# Mutating a helical minibinder against a DUF721 protein

The target is a bacterial DUF721 domain-containing protein, or possibly one domain of it. Its site is largely helical, combining nonpolar side chains with charged neighbors and adjoining loops.

Target sequence: MIRANQVMPAVVAEVVRKAPLTPEKVAFAWRLAVGPAIDKATTVRLADNGILYVRAESPAWLAAVRKSTSLIHIRMTDLLGEDTVKKVEFS

Starting 94-residue minibinder: PSEEEKRELLERLLRAYFESAREPLRRGLLFGALEEHREVWNEWADQLEKAGVLTEEVARELKRRLVKKLVNAYRKVVERRRRGEEGDYEEVFN

The two are predicted to dock like this:
């Protein structure tokens, strides 16, 4: 069942699931997984081997991201697919 | 509102949404368009619900059509980029 205030979130979630894997999709999934504040302070790329490389603009932001690694991995897997993100690494 | 009136409203909203997304999609920037339009859509959806025209069936169909068209358009843009093609991506909306 879908409510009016859930229409666009449901569209976004399904578009992300069905869209081809691209650097834009990876970046967007990251923003959804970590929120705009952390996204603005970080950059990510997904390597061909399934390693998601995360760079933070400061040690403080890096520490914040590292504390949430397990949750981030779960969210990225939900958004991009189970075999797409194998490991999160910080650089 | 009649079934015909609901269908016409749905078509009008879909057309308006894709017109606003045309430029981002032409440039292959689907996800930026989704983020930018989320608030606008929520405002429209609230108005439709208050007017009694956004039934569960209409909402489900709207979602289905939006997802299908957005994903198909993005796939076409991605494929053209992979081939190294430049230019107007207007046909991705067809």
């Amino acid at each position: 069942m879908i409510r009016a205030n859930q229409v666009m979130p449901a569209v976004v979630a399904e578009v992300v699931r069905k869209a081809p894997l691209t650097p834009e999709k990876v970046a967007f999934a990251w923003r959804l997984a970590v929120g705009p504040a952390i996204d603005k302070a970080t950059t990510v790329r997904l390597a061909d081997n399934g390693i998601l490389y995360v760079r933070a603009e400061s040690p403080a932001w890096l520490a914040a991201v590292r504390k949430s690694t397990s949750l981030i991995h779960i969210r990225m897997t939900d958004l991009l697919g189970e075999d797409t993100v194998k490991k999160v690494e910080f650089s | 509102p009649s079934e015909e009136e609901k269908r016409e409203l749905l078509e009008r909203l879909l057309r308006a949404y894709f017109e606003s997304a045309r430029e981002p999609l032409r440039r292959g920037l689907l996800f930026g368009a989704l983020e930018e339009h989320r608030e606008v859509w929520n405002e429209w959806a609230d108005q439709l619900e208050k007017a009694g025209v956004l039934t569960e069936e209409v909402a489900r169909e709207l979602k289905r059509r939006l997802v299908k068209k957005l994903v198909n358009a993005y796939r076409k843009v991605v494929e053209r980029r992979r081939r190294g093609e430049e230019g107007d991506y207007e046909e991705v909306f067809n």

All structures and binding changes here are computed from modelled interfaces, not measured. The binder's second and third helices initially cover target Met8, Val11 and Val15 and reach toward target Pro20 and Phe28. Each round mutates the current lead, the best design so far. Residues are the binder's unless assigned to the target.

## Round 1: Glu35 to Phe, Ala59 to Leu

Together, these mutations are predicted to impair binding severely. Phe cannot keep the salt bridge from Glu35 to target Arg31, and Leu adds bulk where Ala59 grazes target Ile2 and Val7. The model finds no reliable complex, so either could be responsible.

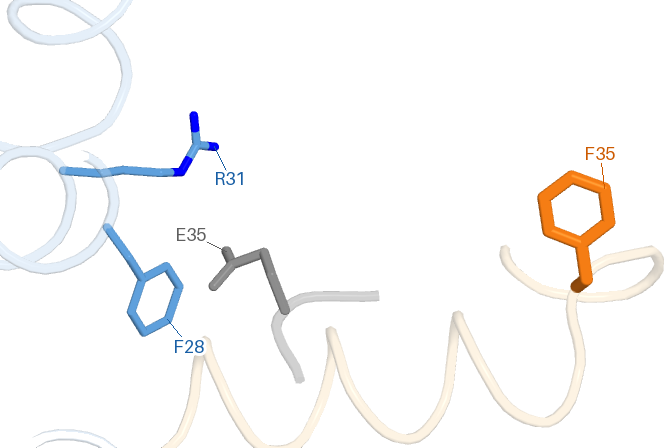
Glu35 to Phe overlaid on the earlier pose near target Phe28 and Arg31, with the old side chain gray, the new orange and target residues blue. Here and below, any dashes link polar atoms that lie close in one sampled model; the text follows the consensus of the predictions, so the two can differ.

## Round 2: Leu29 to Ile, Leu70 to Tyr

This variant is far less likely to bind, by the model. Loop residue Leu29 only brushes target Glu24, while Leu70 rests against target Val15. Tyrosine may crowd the latter contact, although the new placement is uncertain.

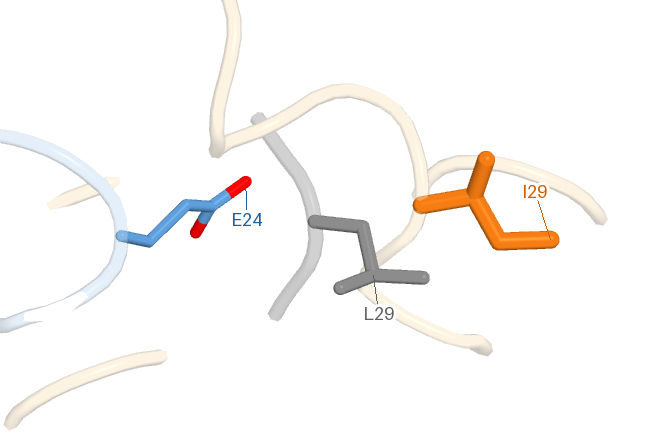
Leu29 to Ile near target Glu24, overlaid on the earlier pose.

## Round 3: Val67 to Glu, Val78 to Glu

The two glutamates are predicted to impair binding greatly, and no dependable pose emerges. In the third helix, Val67 meets target Val11, Glu14 and Val15, and Val78 meets target Pro20 and Thr22. Burying charge on these mostly nonpolar patches is probably costly, and target Glu14 could repel Glu67.

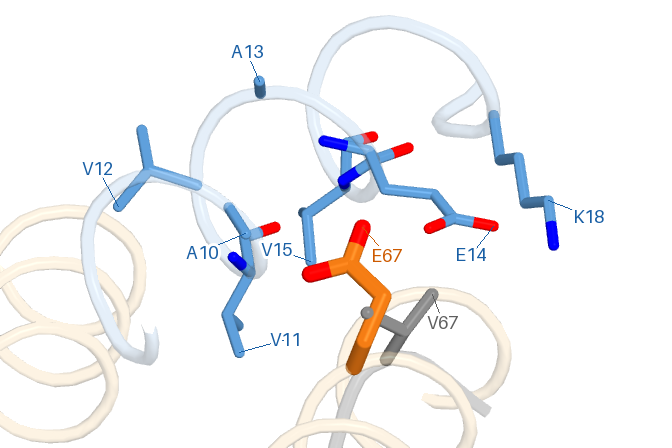
Val67 to Glu overlaid on the earlier pose near target Val11, Glu14, Val15 and Lys18.

## Round 4: Leu66 to Tyr, Val71 to Tyr

By the model, the paired tyrosines make binding less likely. Leu66 lies against target Val11, and Val71 against target Val15 and Lys18. Large rings may not fit between these helices, but their contacts cannot be assigned confidently.

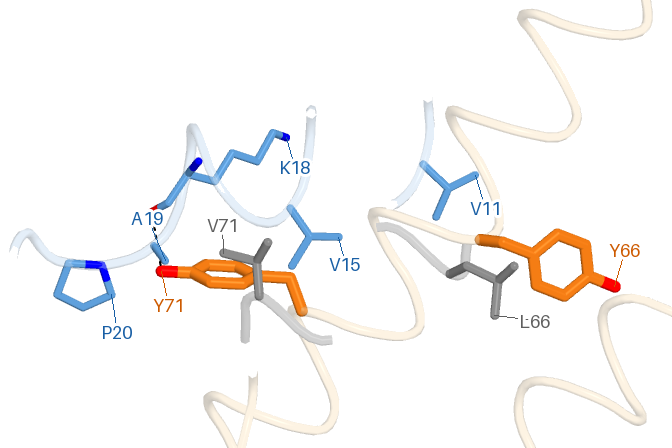
Leu66 to Tyr and Val71 to Tyr, with target Val11, Val15 and Lys18.

## Round 5: His37 to Phe, Gln47 to Leu

This pair is predicted to improve binding and becomes the current lead. Both sit in the second helix, initially without a persistent target contact. Phe37 now packs against target Met8, whose flexible, nonpolar side chain suits an aromatic ring, while Leu47 stays off the interface. Phe37 is the more plausible contributor, but the pair is not tested apart.

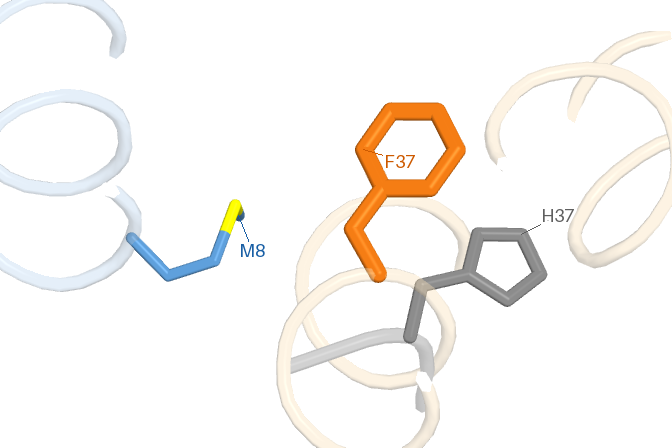
His37 to Phe beside target Met8.

## Round 6: Glu35 to Asp, Leu54 to Ile

These conservative mutations are predicted to impair binding sharply, leaving the pose unresolved. In the current lead, Glu35 touches target Phe28 and pairs with target Arg31, while Leu54 contacts target Ala4 from a loop. The shorter Asp may fall short of its partner, or Ile, which branches near the backbone, may distort the loop.

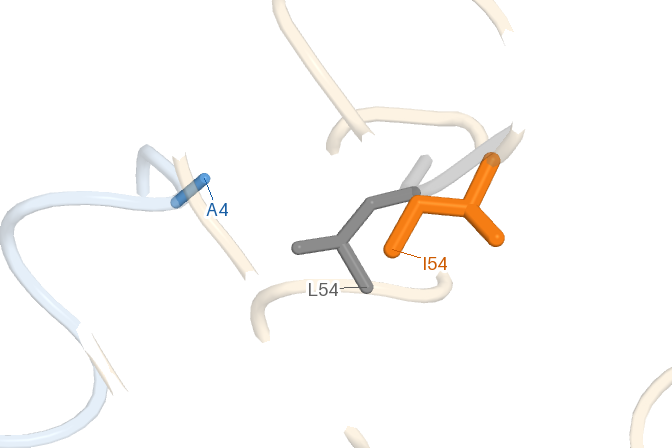
Leu54 to Ile near target Ala4, overlaid on the earlier pose.

## Round 7: Arg38 to Tyr, Val78 to Ile

The model rates this combination much less likely to bind. Arg38 lies along target Met8, and Val78 against target Pro20 and Thr22. A rigid ring or an extra methyl group could disturb that fit, but there is no trustworthy structure to distinguish them.

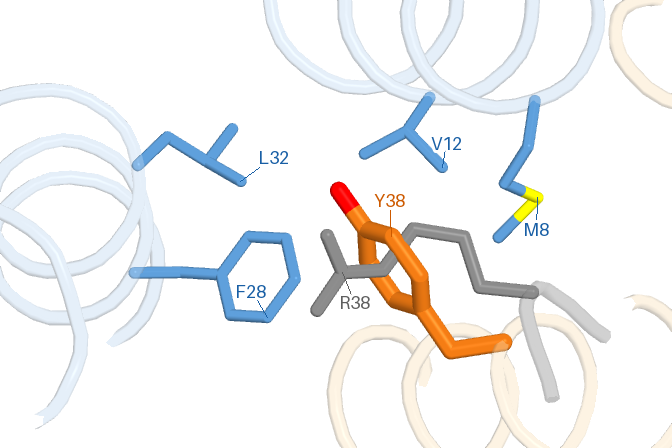
Arg38 to Tyr, with target Met8, Val12, Phe28 and Leu32.

## Round 8: Leu70 to Met

Leu70 to Met is predicted to impair binding strongly. Met retains leucine's contact with target Val15. Elsewhere, Lys63 loses its salt bridge to target Glu14, and Glu56 gains contact with target Ile2. These shifts do not readily explain so large an effect, though leucine's compact shape may help seat the third helix.

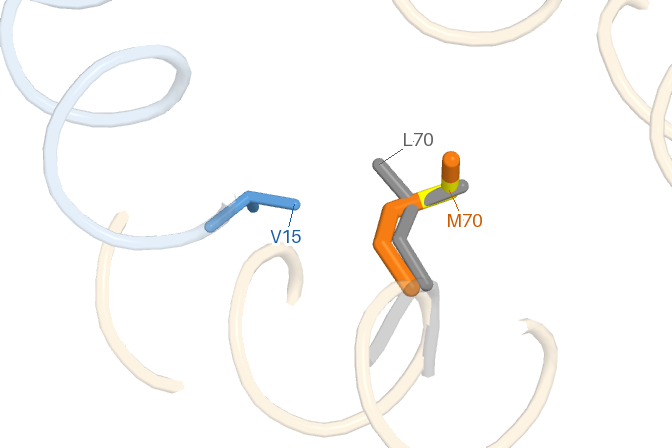
Leu70 to Met beside target Val15.

## Round 9: Ser20 to Arg

Ser20 to Arg makes binding more likely, by the model, and is carried forward. Neither side chain engages the target consistently from the first helix, so any benefit is probably indirect. Glu56 and Leu62 gain contacts with target Ile2 and Val11, respectively. However, Arg38 approaches the like-charged target Arg31, Lys63 loses its bridge to target Glu14, and Tyr74 leaves target Ala19. These mixed changes offer no clear cause.

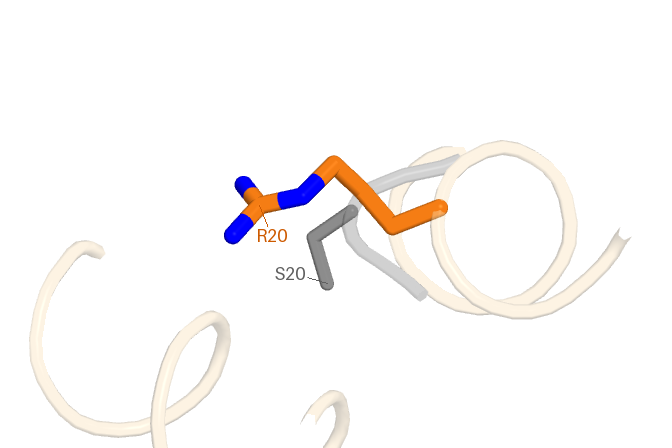
Ser20 to Arg, with no target residue close enough to draw.

## Round 10: Leu30 to Arg, Leu54 to Phe

With both mutations, modelled binding is far less likely and the pose is uncertain. Leu30 skims target Val15 and Ala19. Leu54 packs against target Ala4 and shares a backbone hydrogen bond with target Ile2. Charge beside nonpolar residues could be unfavorable, as could a ring that displaces the loop.

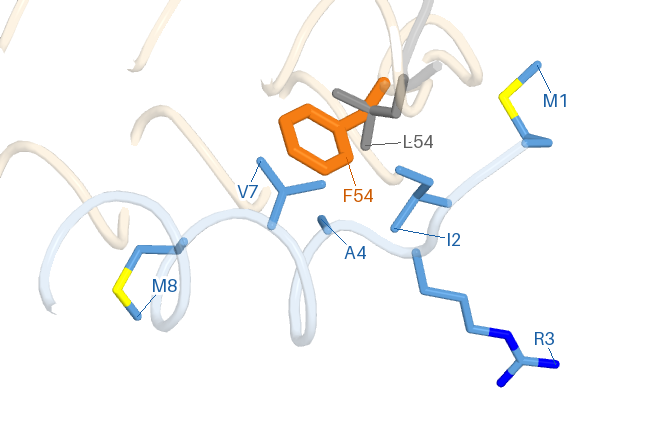
Leu54 to Phe overlaid on the earlier pose near target Ile2, Ala4 and Val7.

## Round 11: Val71 to Met, Val78 to Leu

Lengthening both valines is predicted to impair binding. Val71 contacts target Val15, Lys18 and Ala19, whereas Met71 keeps only the lysine. Position 78 and Tyr74 both lose target Thr22, and Leu62 loses target Val11, although Leu34 gains target Val12. The longer side chains appear to fit less snugly.

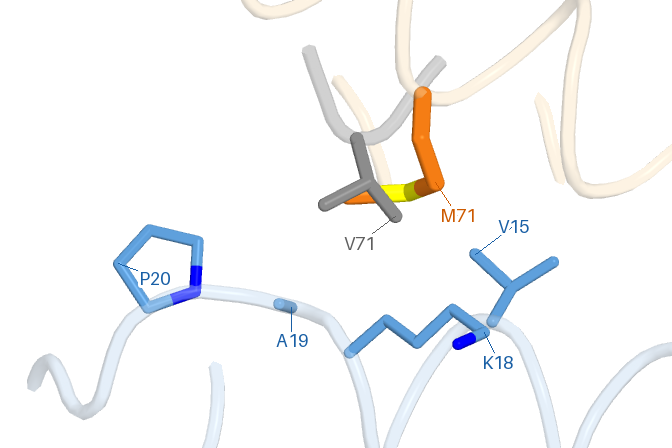
Val71 to Met, with target Val15, Lys18, Ala19 and Pro20.

## Round 12: Phe37 to Arg, Tyr74 to Glu

The model finds this variant much less likely to bind and cannot place it reliably. Phe37 covers target Met8, Val11 and Val12. Tyr74 rests on target Pro20 and Thr22, hydrogen bonding to the latter. Charged side chains probably substitute poorly for this aromatic packing.

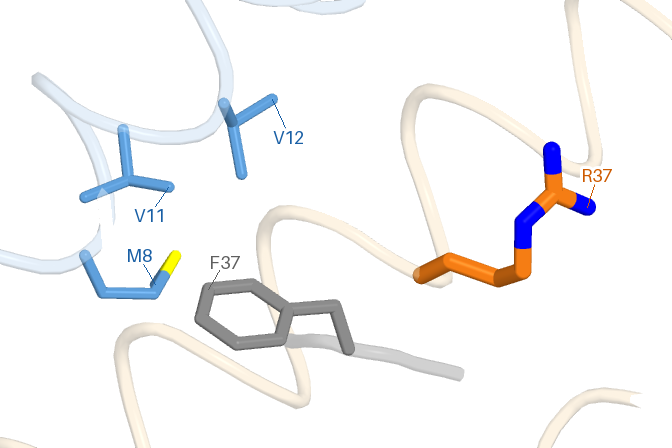
Phe37 to Arg overlaid on the earlier pose near target Met8, Val11 and Val12.

## Round 13: Phe37 to Tyr

Phe37 to Tyr is predicted to impair binding severely. The ring keeps target Met8 and Val11 but loses target Val12, as does Arg38. Glu35 also loses target Phe28 and its salt bridge to target Arg31. Tyrosine adds only a hydroxyl, suggesting that this hydrophobic patch tolerates little extra polarity or length.

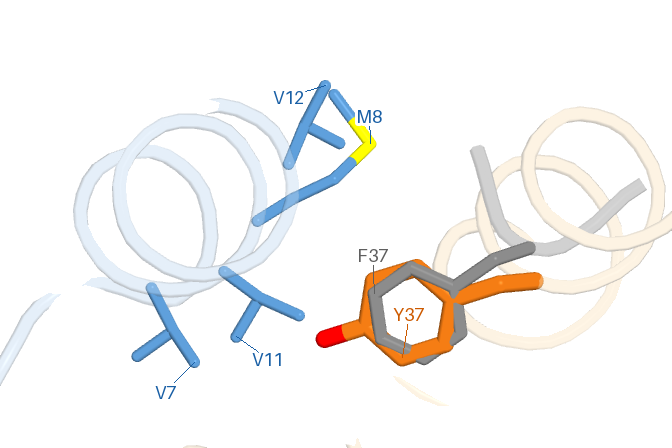
Phe37 to Tyr, with target Val7, Met8, Val11 and Val12.

## Round 14: Arg38 to Pro, Leu62 to Ile

This pair is far less likely to bind, by the model, and yields no credible pose. Arg38 contacts target Met8 and Val12, and Leu62 contacts target Val11. Proline lacks a backbone hydrogen bond donor and may disrupt the second helix, though Ile62 could also contribute.

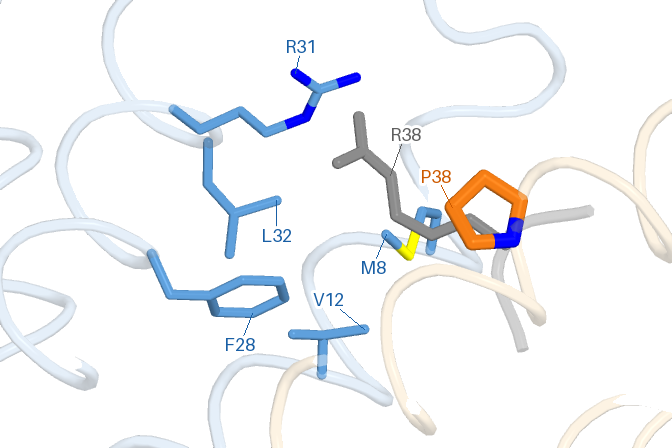
Arg38 to Pro, with target Met8, Val12, Phe28 and Arg31.

## Round 15: Tyr74 to Asn

Tyr74 to Asn is predicted to impair binding. Asn scarcely reaches target Pro20 and loses tyrosine's packing and hydrogen bond with target Thr22. Arg75 and Val78 also release this target loop, and Leu62 leaves target Val11. The ring's reach may support the surrounding contacts.

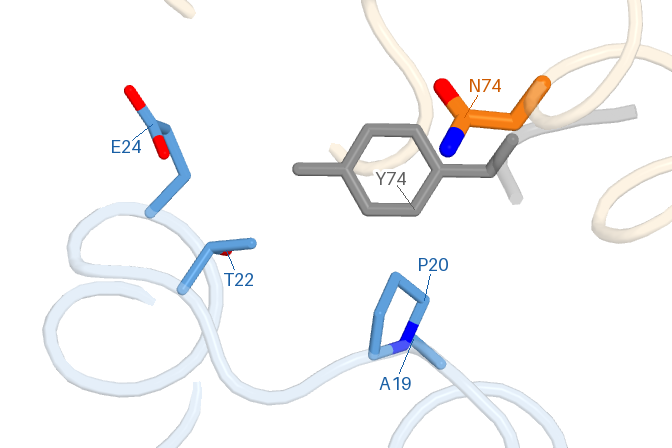
Tyr74 to Asn, with target Ala19, Pro20, Thr22 and Glu24.

## Round 16: Glu61 to Gln

Glu61 to Gln leaves predicted binding essentially unchanged and is not retained. Neither residue holds a target contact, which may explain why the charge is dispensable. Arg81 gains a salt bridge to target Glu24, while Arg38 loses target Val12.

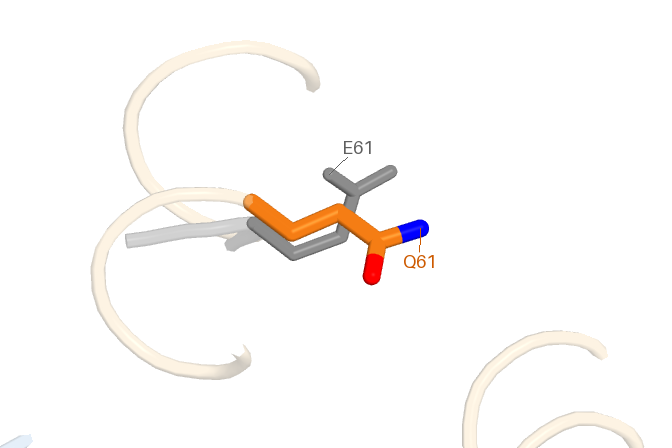
Glu61 to Gln, with no target residue near enough to show.

## Round 17: Glu23 to Asp, Leu54 to Pro

These mutations are predicted to impair binding greatly, with no well-defined complex. Glu23 sits off the interface in the first helix. Leu54 contacts target Ala4 and hydrogen bonds to target Ile2 through the backbone, an arrangement that proline's constrained ring could prevent. Its effect is not isolated, however.

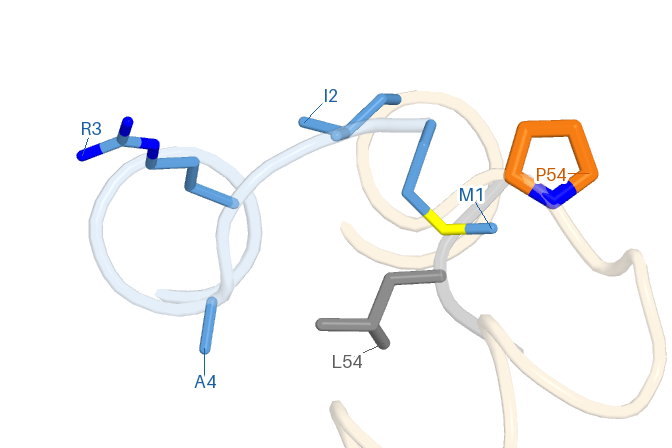
Leu54 to Pro overlaid on the earlier pose near target Met1 through Ala4.

## Round 18: Val78 to Glu

Val78 to Glu alone makes binding much less likely, by the model. Valine's contact with target Thr22 disappears, and glutamate finds no lasting replacement. Arg38 moves away from target Arg31, but any relief of repulsion seems insufficient. A small nonpolar residue appears to suit position 78.

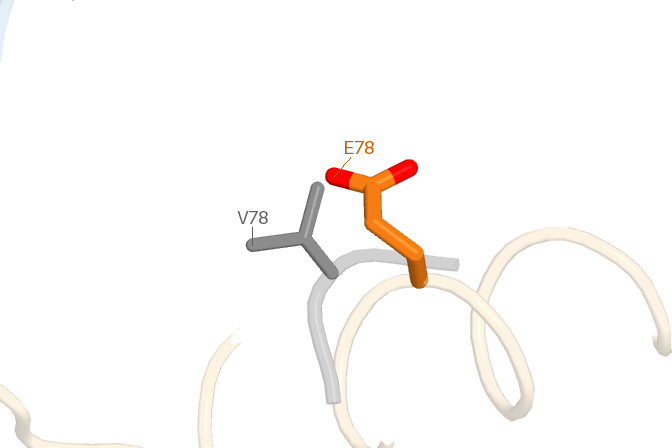
Val78 to Glu, with the old binder overlaid on the new pose and no target residue in drawing range.

## Round 19: Ala59 to Thr, Val71 to Ile

This combination is predicted to improve binding and becomes the current lead. Thr59 packs against target Val7, which alanine only grazes. Ile71 keeps target Lys18 and Ala19 but loses target Val15. Phe31 gains target Ala19 and Glu49 gains target Arg3, while Arg38 leaves target Val12 and Arg31, and Tyr74 loses its hydrogen bond to target Thr22. Modest enlargement may improve the fit, but neither mutation can be credited separately.

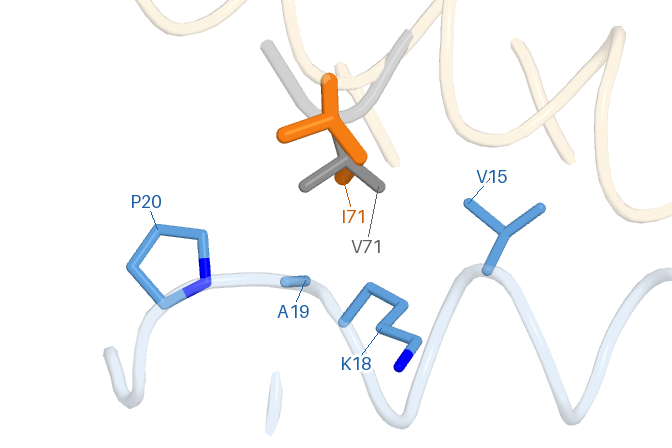
Val71 to Ile, with target Val15, Lys18, Ala19 and Pro20.

## The resulting design

The best design carries Ser20 to Arg, His37 to Phe, Gln47 to Leu, Ala59 to Thr and Val71 to Ile. By the model, it is far more likely to bind than the starting design, and its interface is confidently predicted.

Final sequence: PSEEEKRELLERLLRAYFERAREPLRRGLLFGALEEFREVWNEWADLLEKAGVLTEEVTRELKRRLVKKLINAYRKVVERRRRGEEGDYEEVFN

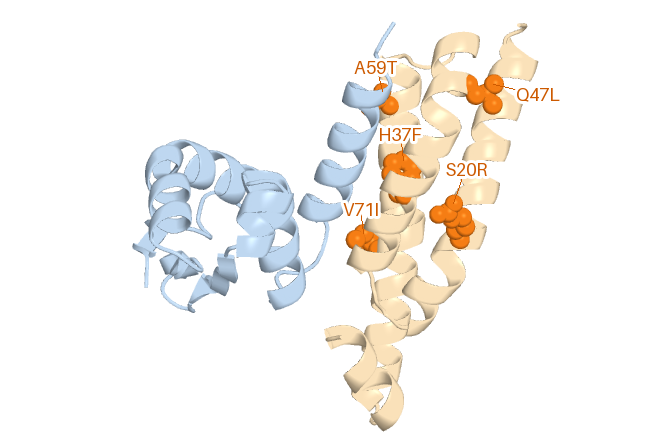
The final complex, with the target pale blue, the binder pale orange and mutated side chains as orange spheres.

## What this target wants from a binder

The predictions favor closely fitted, mostly nonpolar coverage of the target helix. Phe37 and Trp41 meet target Met8, Thr59 meets target Val7, and Leu62 and Leu66 meet target Val11. Leu34 and Val67 cover target Val15, and Ile71 continues onto target Lys18 and Ala19. Around this core, the favored design places aromatic Phe31 and Tyr74 against target Phe28 and Pro20, respectively, pairs Glu35 with target Arg31, and joins the Leu54 backbone to target Ile2.

Single mutations give the clearest guidance, with the model preferring Phe to Tyr at 37, Leu to Met at 70, Tyr to Asn at 74 and Val to Glu at 78. Paired mutations suggest, less certainly, avoiding charge on nonpolar patches, large rings in place of aliphatic contacts, and proline in the contacting helix or loop.